# Building an antibody interface on a Marinimicrobia alkyl hydroperoxide reductase domain

The target is the alkyl hydroperoxide reductase subunit C/thiol specific antioxidant domain-containing protein from a Marinimicrobia bacterium.

Target sequence: MSQALAKAHIMIVITIKATWCSVCRQHLLRIKEQLGDFEKCNVSFLVLSPGSNESVQEVKFNTDFPFPFIPDQNFSIAKKLDLILSLEEIMPAIVILNEDLSIKWMREGRNVLNFGDADLKEYLGCENWI

Starting design, an antibody Fv: VH: EVQLVESGGGLVQPGKSLKLSCEASGFDLDNAQMHWVRQAPGRGLESVAYIIGDGDSIKYADAVKGRFTVSRDNAKNLLFLQMNILKSEDTAMYYCARLRASKSYWGQGTMVTVSS VL: DIQMTQSPSSLPASLGDRVTINCQASQDIYDLLNWYQQKPGKAPKLLIYYADSLADGVPSRFSGSGSGRDSSFTISSLESEDIGSYYCQQFYQSFYTFGPGTKLEIK

Here is the predicted structure of the unmutated complex.
């Protein structure tokens, strides 16, 4: 319980639609290019994906994204976040969770013109931290 | 508050085209999964089309493939259904919907009647 | 596509009756199933999601159960405001499909 309230560190969950999603891979690469900015905000990332462990780790390998990937094979996490679209896909989102796993902040959806990283930086106040 | 308002319905002859619009408010379309669902008079609900993101996941009912096209203008928060080569079987109330497992939002519908 | 069926197609019932509507999918859809109520001239309203969870503001007399291919929807004690049509809907595939509906009428 005590470490769960460490005030300086924020864990950000990135959900990807599916392991075959090229726009999802572009999103991870865009965040990767900005890690210097996010490091100044004392945040780290976790990637949540449908699919097998093998297919999810292939996404990690191909993007070289330096954070843990969680294969949500039974959709238990996605269901708690209310992000299930179907058995094959979840809603891509950027999520900050409270200690009790309730949603503190969420930005659903993205496309090649708006990945949501600007919304995340605005919420975190990253310009105020730099 | 989420609201969806359909427009563009009307009476049209078989073989002609019609374009339906759905104006969304209370949320941004560019981060939503959206549906077109229709209901023929006295009949049940039938999914017509589905779109998410920037259009990289689009699906259609078999009965409308090749004739209907769903699209959206995210800057204007508008969803469209282009209906070509209309048939009498396409006569229905057409709903714009945002369907999530735990929540659903529906418009009031717009009536399309295909008759000579 | 996943085909959905419902039984019965029409259900006359008396006030206070326990009413059960069944839904069957052409394949296993687990609990990825919703139930909707539709009043005449109105858009559908979500009642049950994930097969057995009540949507916000839905009375406790409504319930759902099931998994796999078979699901059911129950009204424990029918009230006059419950008249309308009821639809199951799967979201196991990204293209959602509905059952053909059950029309609930007062005898």
């Amino acid at each position: 319980m005590s470490q769960a309230l460490a005030k300086a560190h924020i864990m950000i969950v990135i959900t990807i639609k599916a392991t075959w999603c090229s726009v999802c891979r572009q999103h991870l690469l865009r965040i990767k290019e900005q890690l210097g900015d996010f490091e100044k905000c004392n945040v780290s990332f976790l990637v949540l994906s449908p699919g097998s462990n093998e297919s999810v780790q292939e996404v990690k390998f191909n993007t070289d994204f330096p954070f843990p990937f969680i294969p949500d094979q039974n959709f238990s996490i996605a269901k708690k976040l209310d992000l299930i679209l179907s058995l094959e896909e979840i809603m891509p989102a950027i999520v900050i969770l409270n200690e009790d796993l309730s949603i503190k902040w969420m930005r659903e959806g993205r496309n090649v013109l708006n990945f949501g990283d600007a919304d995340l930086k605005e919420y975190l106040g990253c310009e105020n931290w730099i | 508050e989420v609201q969806l308002v359909e427009s563009g319905g009307g009476l049209v002859q078989p073989g002609k085209s019609l374009k339906l619009s759905c104006e969304a408010s209370g949320f941004d379309l560019d981060n939503a999964q959206m549906h077109w669902v229709r209901q023929a008079p006295g009949r049940g609900l039938e999914s017509v089309a589905y779109i998410i993101g920037d259009g990289d996941s689009i699906k259609y009912a078999d009965a409308v493939k090749g004739r209907f096209t769903v699209s959206r203008d995210n800057a204007k928060n508008l969803l469209f259904l282009q209906m070509n080569i209309l048939k009498s079987e396409d006569t229905a109330m057409y709903y714009c919907a945002r369907l999530r497992a735990s929540k659903s939002y529906w418009g009031q519908g717009t009536m399309v009647t295909v008759s000579s | 596509d996943i085909q959905m069926t419902q039984s019965p197609s029409s259900l006359p019932a008396s006030l206070g009756d326990r009413v059960t509507i069944n839904c069957q999918a052409s394949q296993d859809i687990y609990d990825l199933l919703n139930w909707y109520q539709q009043k005449p001239g109105k858009a559908p309203k979500l009642l049950i999601y994930y097969a057995d969870s009540l949507a916000d503001g839905v009375p406790s007399r409504f319930s759902g159960s099931g998994s796999g291919r078979d699901s059911s929807f129950t009204i424990s004690s029918l009230e006059s405001e419950d008249i309308g049509s009821y639809y199951c809907q799967q979201f196991y595939q990204s293209f959602y499909t509905f059952g053909p509906g059950t029309k609930l009428e007062i005898k």

Every structure and ranking here is computed, and no experiment stands behind any of them. Antibody residues carry the prefix H: (heavy chain) or L: (light chain) and are numbered sequentially along each chain; residues without a prefix belong to the target.

## CDR-H3 at Asp82, and CDR-L1

The first design combines H:Ser102Gly with L:Leu32Lys. H:Ser102, in CDR-H3, hydrogen-bonds to the target's Asp82, while L:Leu32, in CDR-L1, has no lasting contact with the target. The pair ranks lower than the starting design, which stays the best so far. The model cannot place either new residue reliably, but glycine has no side chain with which to replace the serine's hydrogen bond, which may be part of the cost.

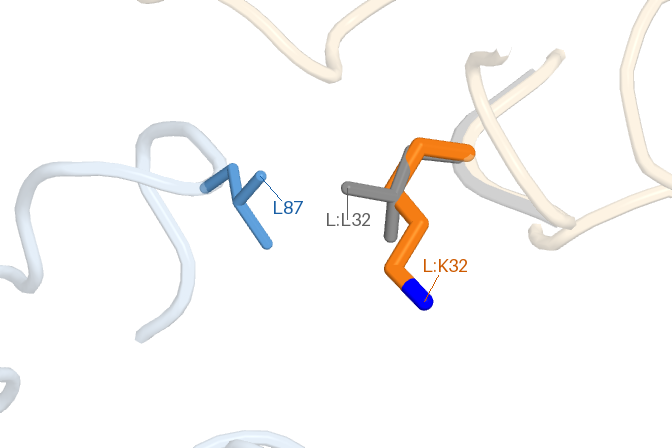
L:Leu32Lys, laid onto the earlier design's pose, near target Leu87; the old side chain is gray, the new one orange and the target's residues blue. Here and below, any dashes link polar atoms that lie close in one sampled model; the discussion ignores those that don't recur across predictions.

## CDR-H2 beside Lys17, with partners elsewhere

Next come H:Ser57Tyr and L:Tyr50Arg. H:Ser57, in CDR-H2, only grazes the target's Lys17 and Glu89. L:Tyr50, in CDR-L2, lies against Lys79 and Ile84. Computed binding goes down, and the starting design remains the reference. No dependable placement exists for either new side chain. One plausible problem is charge: arginine would bring a second positive group close to Lys79.

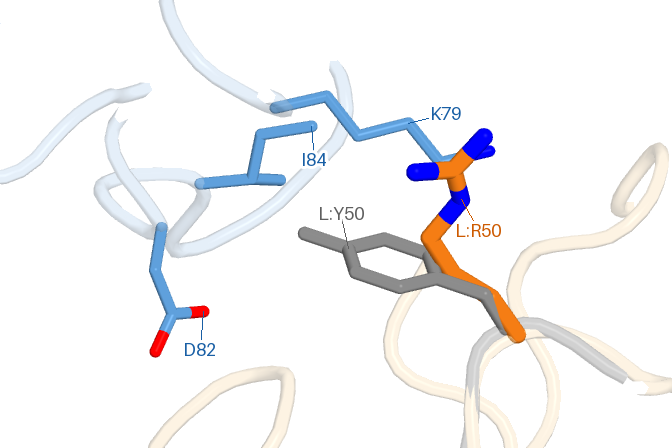
L:Tyr50Arg, laid onto the earlier design's pose, with target residues Lys79, Asp82 and Ile84.

H:Asp56Gly is tried alone. H:Asp56, also in CDR-H2, forms a salt bridge with the target's Lys17. The mutation is predicted to impair binding, so aspartate stays. Although the region around the glycine is not modelled with confidence, glycine carries no charge and cannot form that salt bridge, which probably explains the drop.

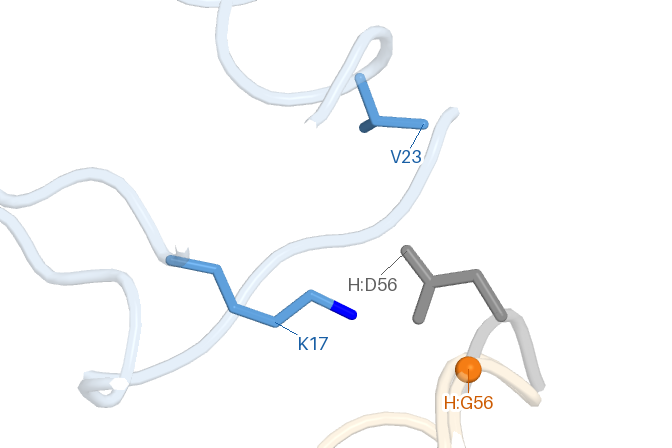
H:Asp56Gly, with target residues Lys17 and Val23.

The following design puts a different residue at the same position, H:Asp56Tyr, and adds H:Arg100Glu. H:Arg100, in CDR-H3, forms salt bridges with the target's Asp82 and Glu108, and its side chain also hydrogen-bonds to the backbone of Asp82. This design too is less likely to bind, by the model, and is not kept. Neither replacement has a trustworthy pose. Tyrosine lacks the charge that pairs with Lys17, and glutamate would set negative against negative at Asp82 and Glu108; the two effects cannot be separated here.

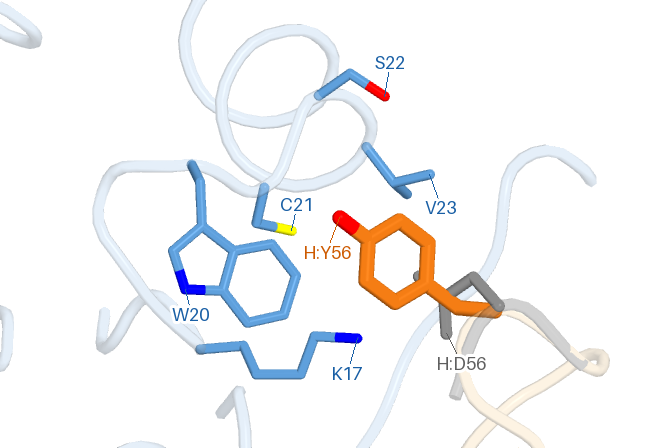
H:Asp56Tyr, laid onto the earlier design's pose, with target residues Lys17, Trp20, Cys21, Ser22 and Val23.

## CDR-L1 at Asn74, and the end of CDR-H3

H:Asp54Ser and L:Tyr30Arg are introduced together. H:Asp54, in CDR-H2, has slight contact with the target's Val112, and L:Tyr30, in CDR-L1, has slight contact with Leu87. The design ranks far higher and becomes the best so far, with both mutations carried forward. H:Ser54 has no steady contact, whereas the side chain of L:Arg30 hydrogen-bonds to the backbone of Asn74. That new polar contact may contribute, but the pair was not split. Elsewhere, H:Arg100 gains packing on Met91 and loses its salt bridge with Asp82, and H:Ile52 no longer packs on Leu85.

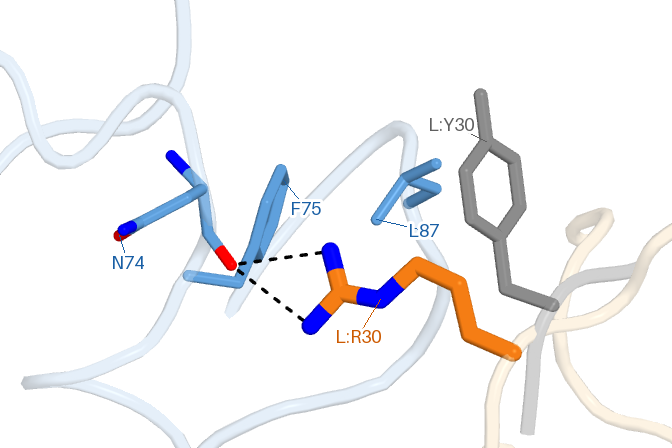
L:Tyr30Arg, with target residues Asn74, Phe75 and Leu87.

H:Lys103Arg is a single mutation at the end of CDR-H3, where the lysine has no steady contact with the target. Here the mutation is predicted to improve binding, and it is kept. H:Arg103 now forms a salt bridge with the target's Glu108. Both residues are positively charged, so charge alone does not account for the gain; arginine's larger charged group may help it engage. H:Asn31 also picks up a hydrogen bond to Asn111, while L:Tyr50 loses its packing on Ile84.

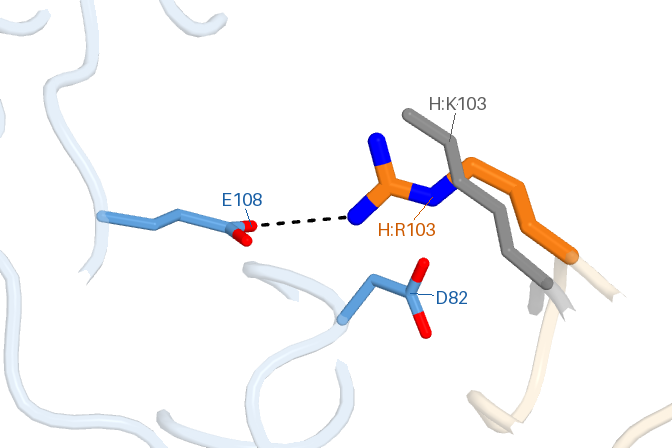
H:Lys103Arg, with target residues Asp82 and Glu108.

## Hydrophobic and polar contacts across the loops

H:Ser54Asp, which restores the starting residue, is paired with L:Phe91Asn. H:Ser54 is grazing Asn111 at this point, and L:Phe91, in CDR-L3, packs on the target's Ile84. Predicted binding falls sharply, and neither mutation is retained. H:Asp54 makes only light contact with Lys17, Val23 and Arg110. L:Asn91 touches Leu85, Ser86 and Leu87 lightly but loses Ile84. Swapping an aromatic ring for a small polar group beside a greasy isoleucine is a likely cost, though the pairing leaves the blame unassigned.

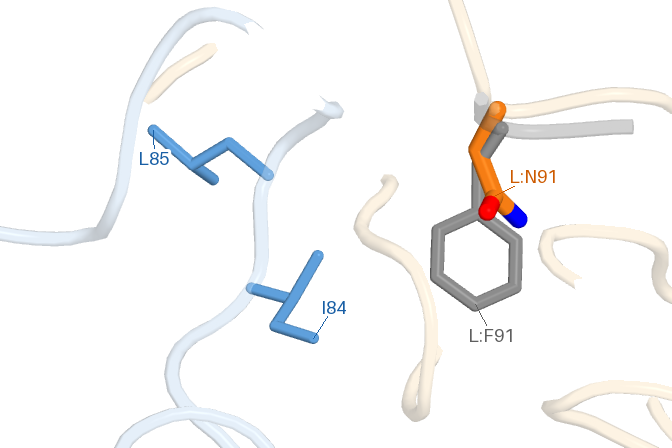
L:Phe91Asn, with target residues Ile84 and Leu85.

The next pair is H:Asp30Gly and H:Ser102Phe. H:Asp30, in CDR-H1, packs on and hydrogen-bonds to the target's Asn111; H:Ser102 still holds its hydrogen bond to Asp82. The model puts this design far below the best so far, which is unchanged. It offers no reliable position for either new residue. Both replacements have side chains that cannot hydrogen-bond, so two polar contacts are probably at risk at once.

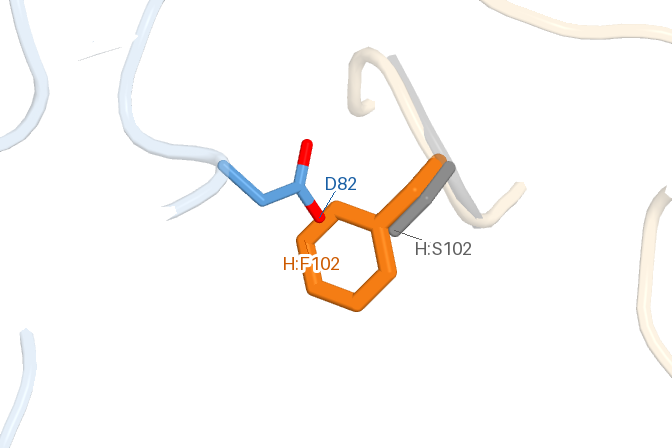
H:Ser102Phe, laid onto the earlier design's pose, with target residue Asp82.

H:Ser54Asn and H:Arg100Ile follow. H:Ser54 barely reaches Asn111, while H:Arg100 hydrogen-bonds to the backbone of Asp82, packs on Met91 and forms a salt bridge with Glu108. The change is predicted to diminish binding greatly, and arginine stays. H:Asn54 has no steady contact. H:Ile100 packs on Leu85 and Met91, but being uncharged it cannot keep the salt bridge, a likely loss. New contacts from H:Ser102 and H:Arg103 to Asp82 evidently do not make up for it.

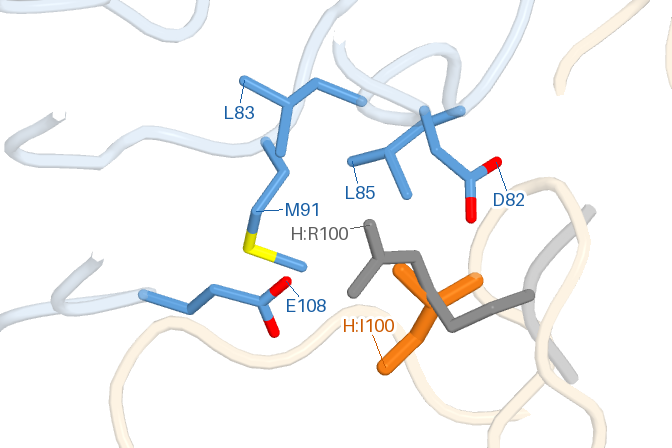
H:Arg100Ile, with target residues Asp82, Leu83, Leu85, Met91 and Glu108.

H:Ser102Tyr is combined with L:Ser94Ala. The two serines hydrogen-bond to Asp82 and Glu88 respectively, the second from CDR-L3. Again the design ranks far lower, and both serines remain. Neither new side chain is placed with confidence. Alanine cannot replace a side-chain hydrogen bond, and tyrosine, though polar, is much bulkier than serine; either could matter.

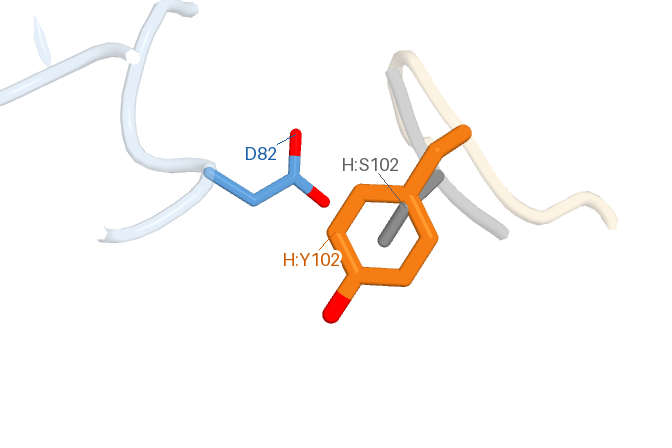
H:Ser102Tyr, with target residue Asp82.

## The middle of CDR-H2

H:Ile52Phe joins H:Ser54Asp. H:Ile52 has only slight contact with Lys17, Leu85 and Glu89, and H:Ser54 with Asn111. The pair is more likely to bind, by the model, and both mutations enter the best design so far. H:Phe52 packs on Lys17, Leu85, Met91 and Pro92, and H:Asp54 packs on Val23 and forms a salt bridge with Arg110. A larger aromatic surface and a well-matched charge both fit the gain, but their shares are unknown. It comes despite losing the salt bridge between H:Arg98 and Glu108.

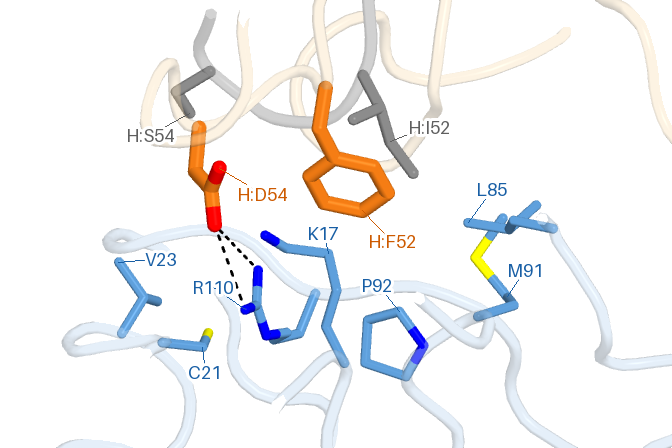
H:Ile52Phe and H:Ser54Asp, with target residues Lys17, Cys21, Val23, Leu85, Met91, Pro92 and Arg110.

## CDR-L3 along Leu87 and Glu88

H:Gly55Asp and L:Ser94Leu are tested together. H:Gly55, in CDR-H2, has no steady contact; L:Ser94 hydrogen-bonds to Glu88 through both backbone and side chain. Computed binding drops, and the best design is unchanged. H:Asp55 still finds no steady partner, while L:Leu94 packs on Ser86 and gives up both bonds to Glu88. Leucine's nonpolar side chain suits that acidic neighbor poorly, a possible reason. Heavy-chain contacts with Glu88 and Glu89 disappear as well.

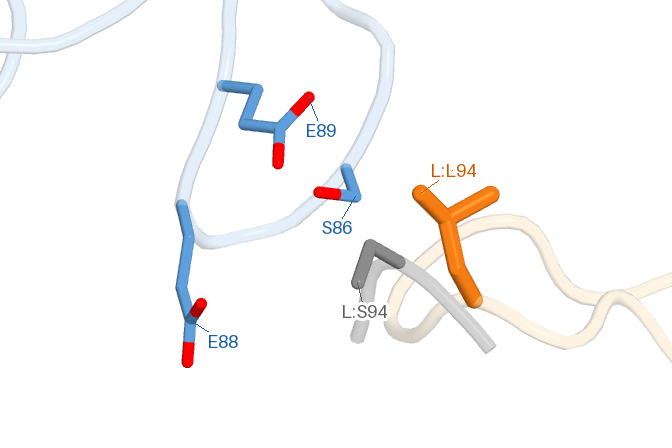
L:Ser94Leu, with target residues Ser86, Glu88 and Glu89.

L:Tyr92Ala stands alone. L:Tyr92, in CDR-L3, packs on Leu87 and shares a backbone-to-backbone hydrogen bond with it. The ranking hardly moves, and tyrosine is retained. L:Ala92 keeps both contacts, which suggests that the large ring adds little here.

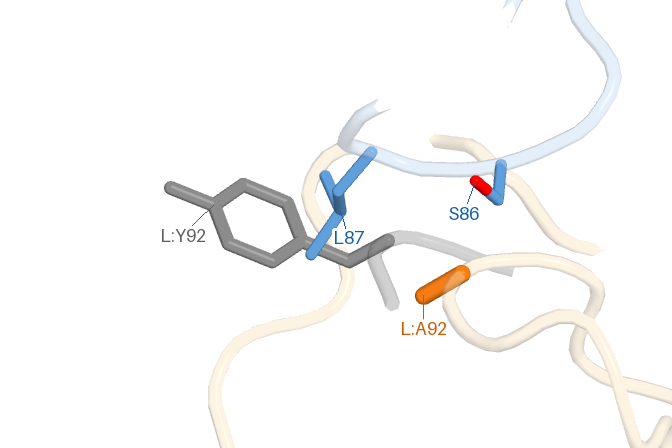
L:Tyr92Ala, with target residues Ser86 and Leu87.

## CDR-H1, CDR-H2 and the Asp82 contact

H:Gln33Leu is paired with H:Ser102Lys. H:Gln33, in CDR-H1, packs on Leu85, and H:Ser102 hydrogen-bonds to Asp82. The model ranks the result lower, and neither mutation is adopted. H:Leu33 still packs on Leu85, and H:Lys102 packs on Asp82 without the hydrogen bond. That missing bond may count, as may the loss of H:Tyr50's bond to Glu89 and H:Lys59's salt bridge with Glu88.

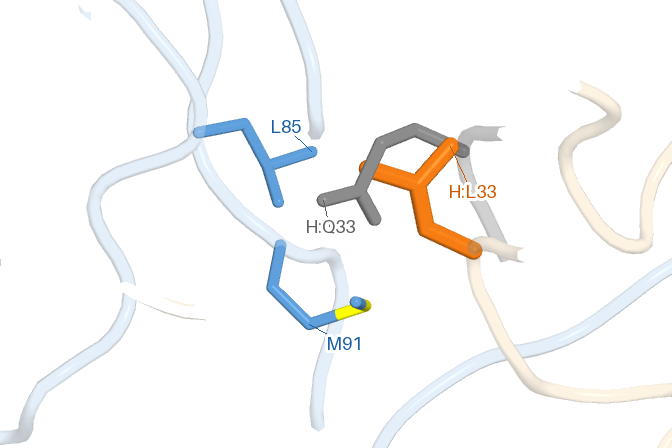
H:Gln33Leu, with target residues Leu85 and Met91.

H:Gly55Asp returns, now beside H:Ser102Lys. Before the change, H:Gly55 lacks a steady contact and H:Ser102 bonds to Asp82. This combination is also predicted to impair binding, and the best design stands. H:Asp55 does gain a salt bridge with Lys17, but H:Lys102 again only packs on Asp82. On the light chain, L:Arg30 loses Asn74 and L:Tyr50 loses Asp82, which may offset the gain.

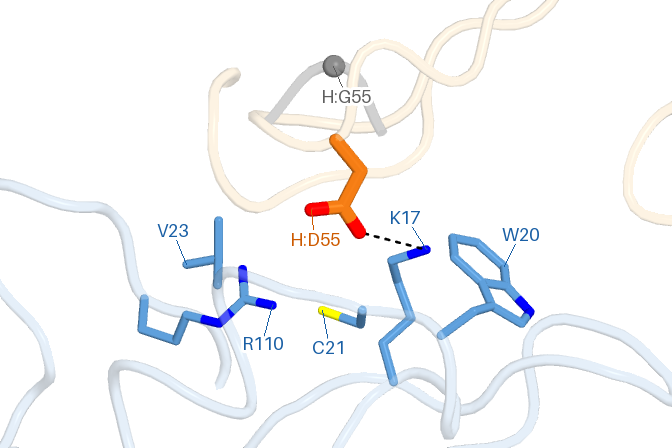
H:Gly55Asp, with target residues Lys17, Trp20, Cys21, Val23 and Arg110.

## What this target wants from a binder

The best design overall is the one that added H:Ile52Phe and H:Ser54Asp. It differs from the start by H:Ile52Phe, H:Lys103Arg and L:Tyr30Arg, since H:54 is aspartate again, and its predicted binding is far better.

Final design: VH: EVQLVESGGGLVQPGKSLKLSCEASGFDLDNAQMHWVRQAPGRGLESVAYIFGDGDSIKYADAVKGRFTVSRDNAKNLLFLQMNILKSEDTAMYYCARLRASRSYWGQGTMVTVSS VL: DIQMTQSPSSLPASLGDRVTINCQASQDIRDLLNWYQQKPGKAPKLLIYYADSLADGVPSRFSGSGSGRDSSFTISSLESEDIGSYYCQQFYQSFYTFGPGTKLEIK

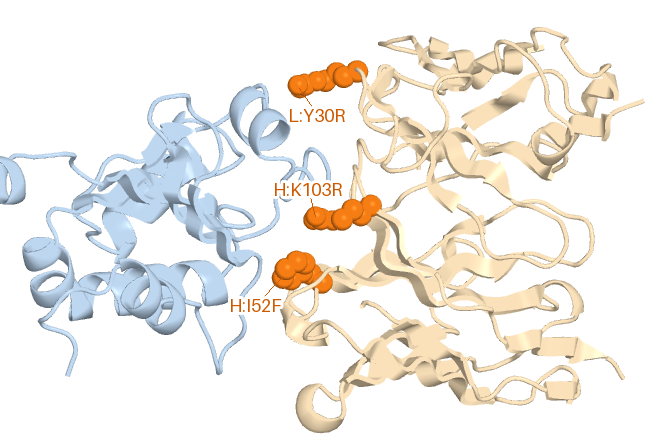
The whole final complex, with the target pale blue, the binder pale orange and the side chains that differ from the start shown as orange spheres.

The predictions favor matching charge to charge. The clearest cases, each tested alone, are aspartate at H:56 for Lys17 and arginine at H:103 for Glu108. H:100 also appears to need arginine near Asp82 and Glu108: glutamate and isoleucine both fared worse, though each had a partner mutation.

Small polar side chains seem right where the target offers Asp82 and Glu88. At H:102, glycine, phenylalanine, tyrosine and lysine all ranked below serine; at L:94, so did alanine and leucine. Every one of those tests was paired, so the pattern is suggestive rather than proven.

Around Leu85, Met91 and Pro92, an aromatic residue at H:52 looks favorable, alongside aspartate at H:54 facing Arg110. The value of H:54 seems to depend on its surroundings, as aspartate appears in both weaker and stronger designs. Aromatic residues at L:50 and L:91 suit Ile84, again with paired evidence, while L:92 tolerates alanine.

What to avoid, by these predictions, is removing the charge at H:56, reversing or neutralizing it at H:100, and trading the serines at H:102 and L:94 for bulk or grease. A new contact alone is no guarantee: H:Gly55Asp gained a salt bridge in one pairing, and that design still ranked lower.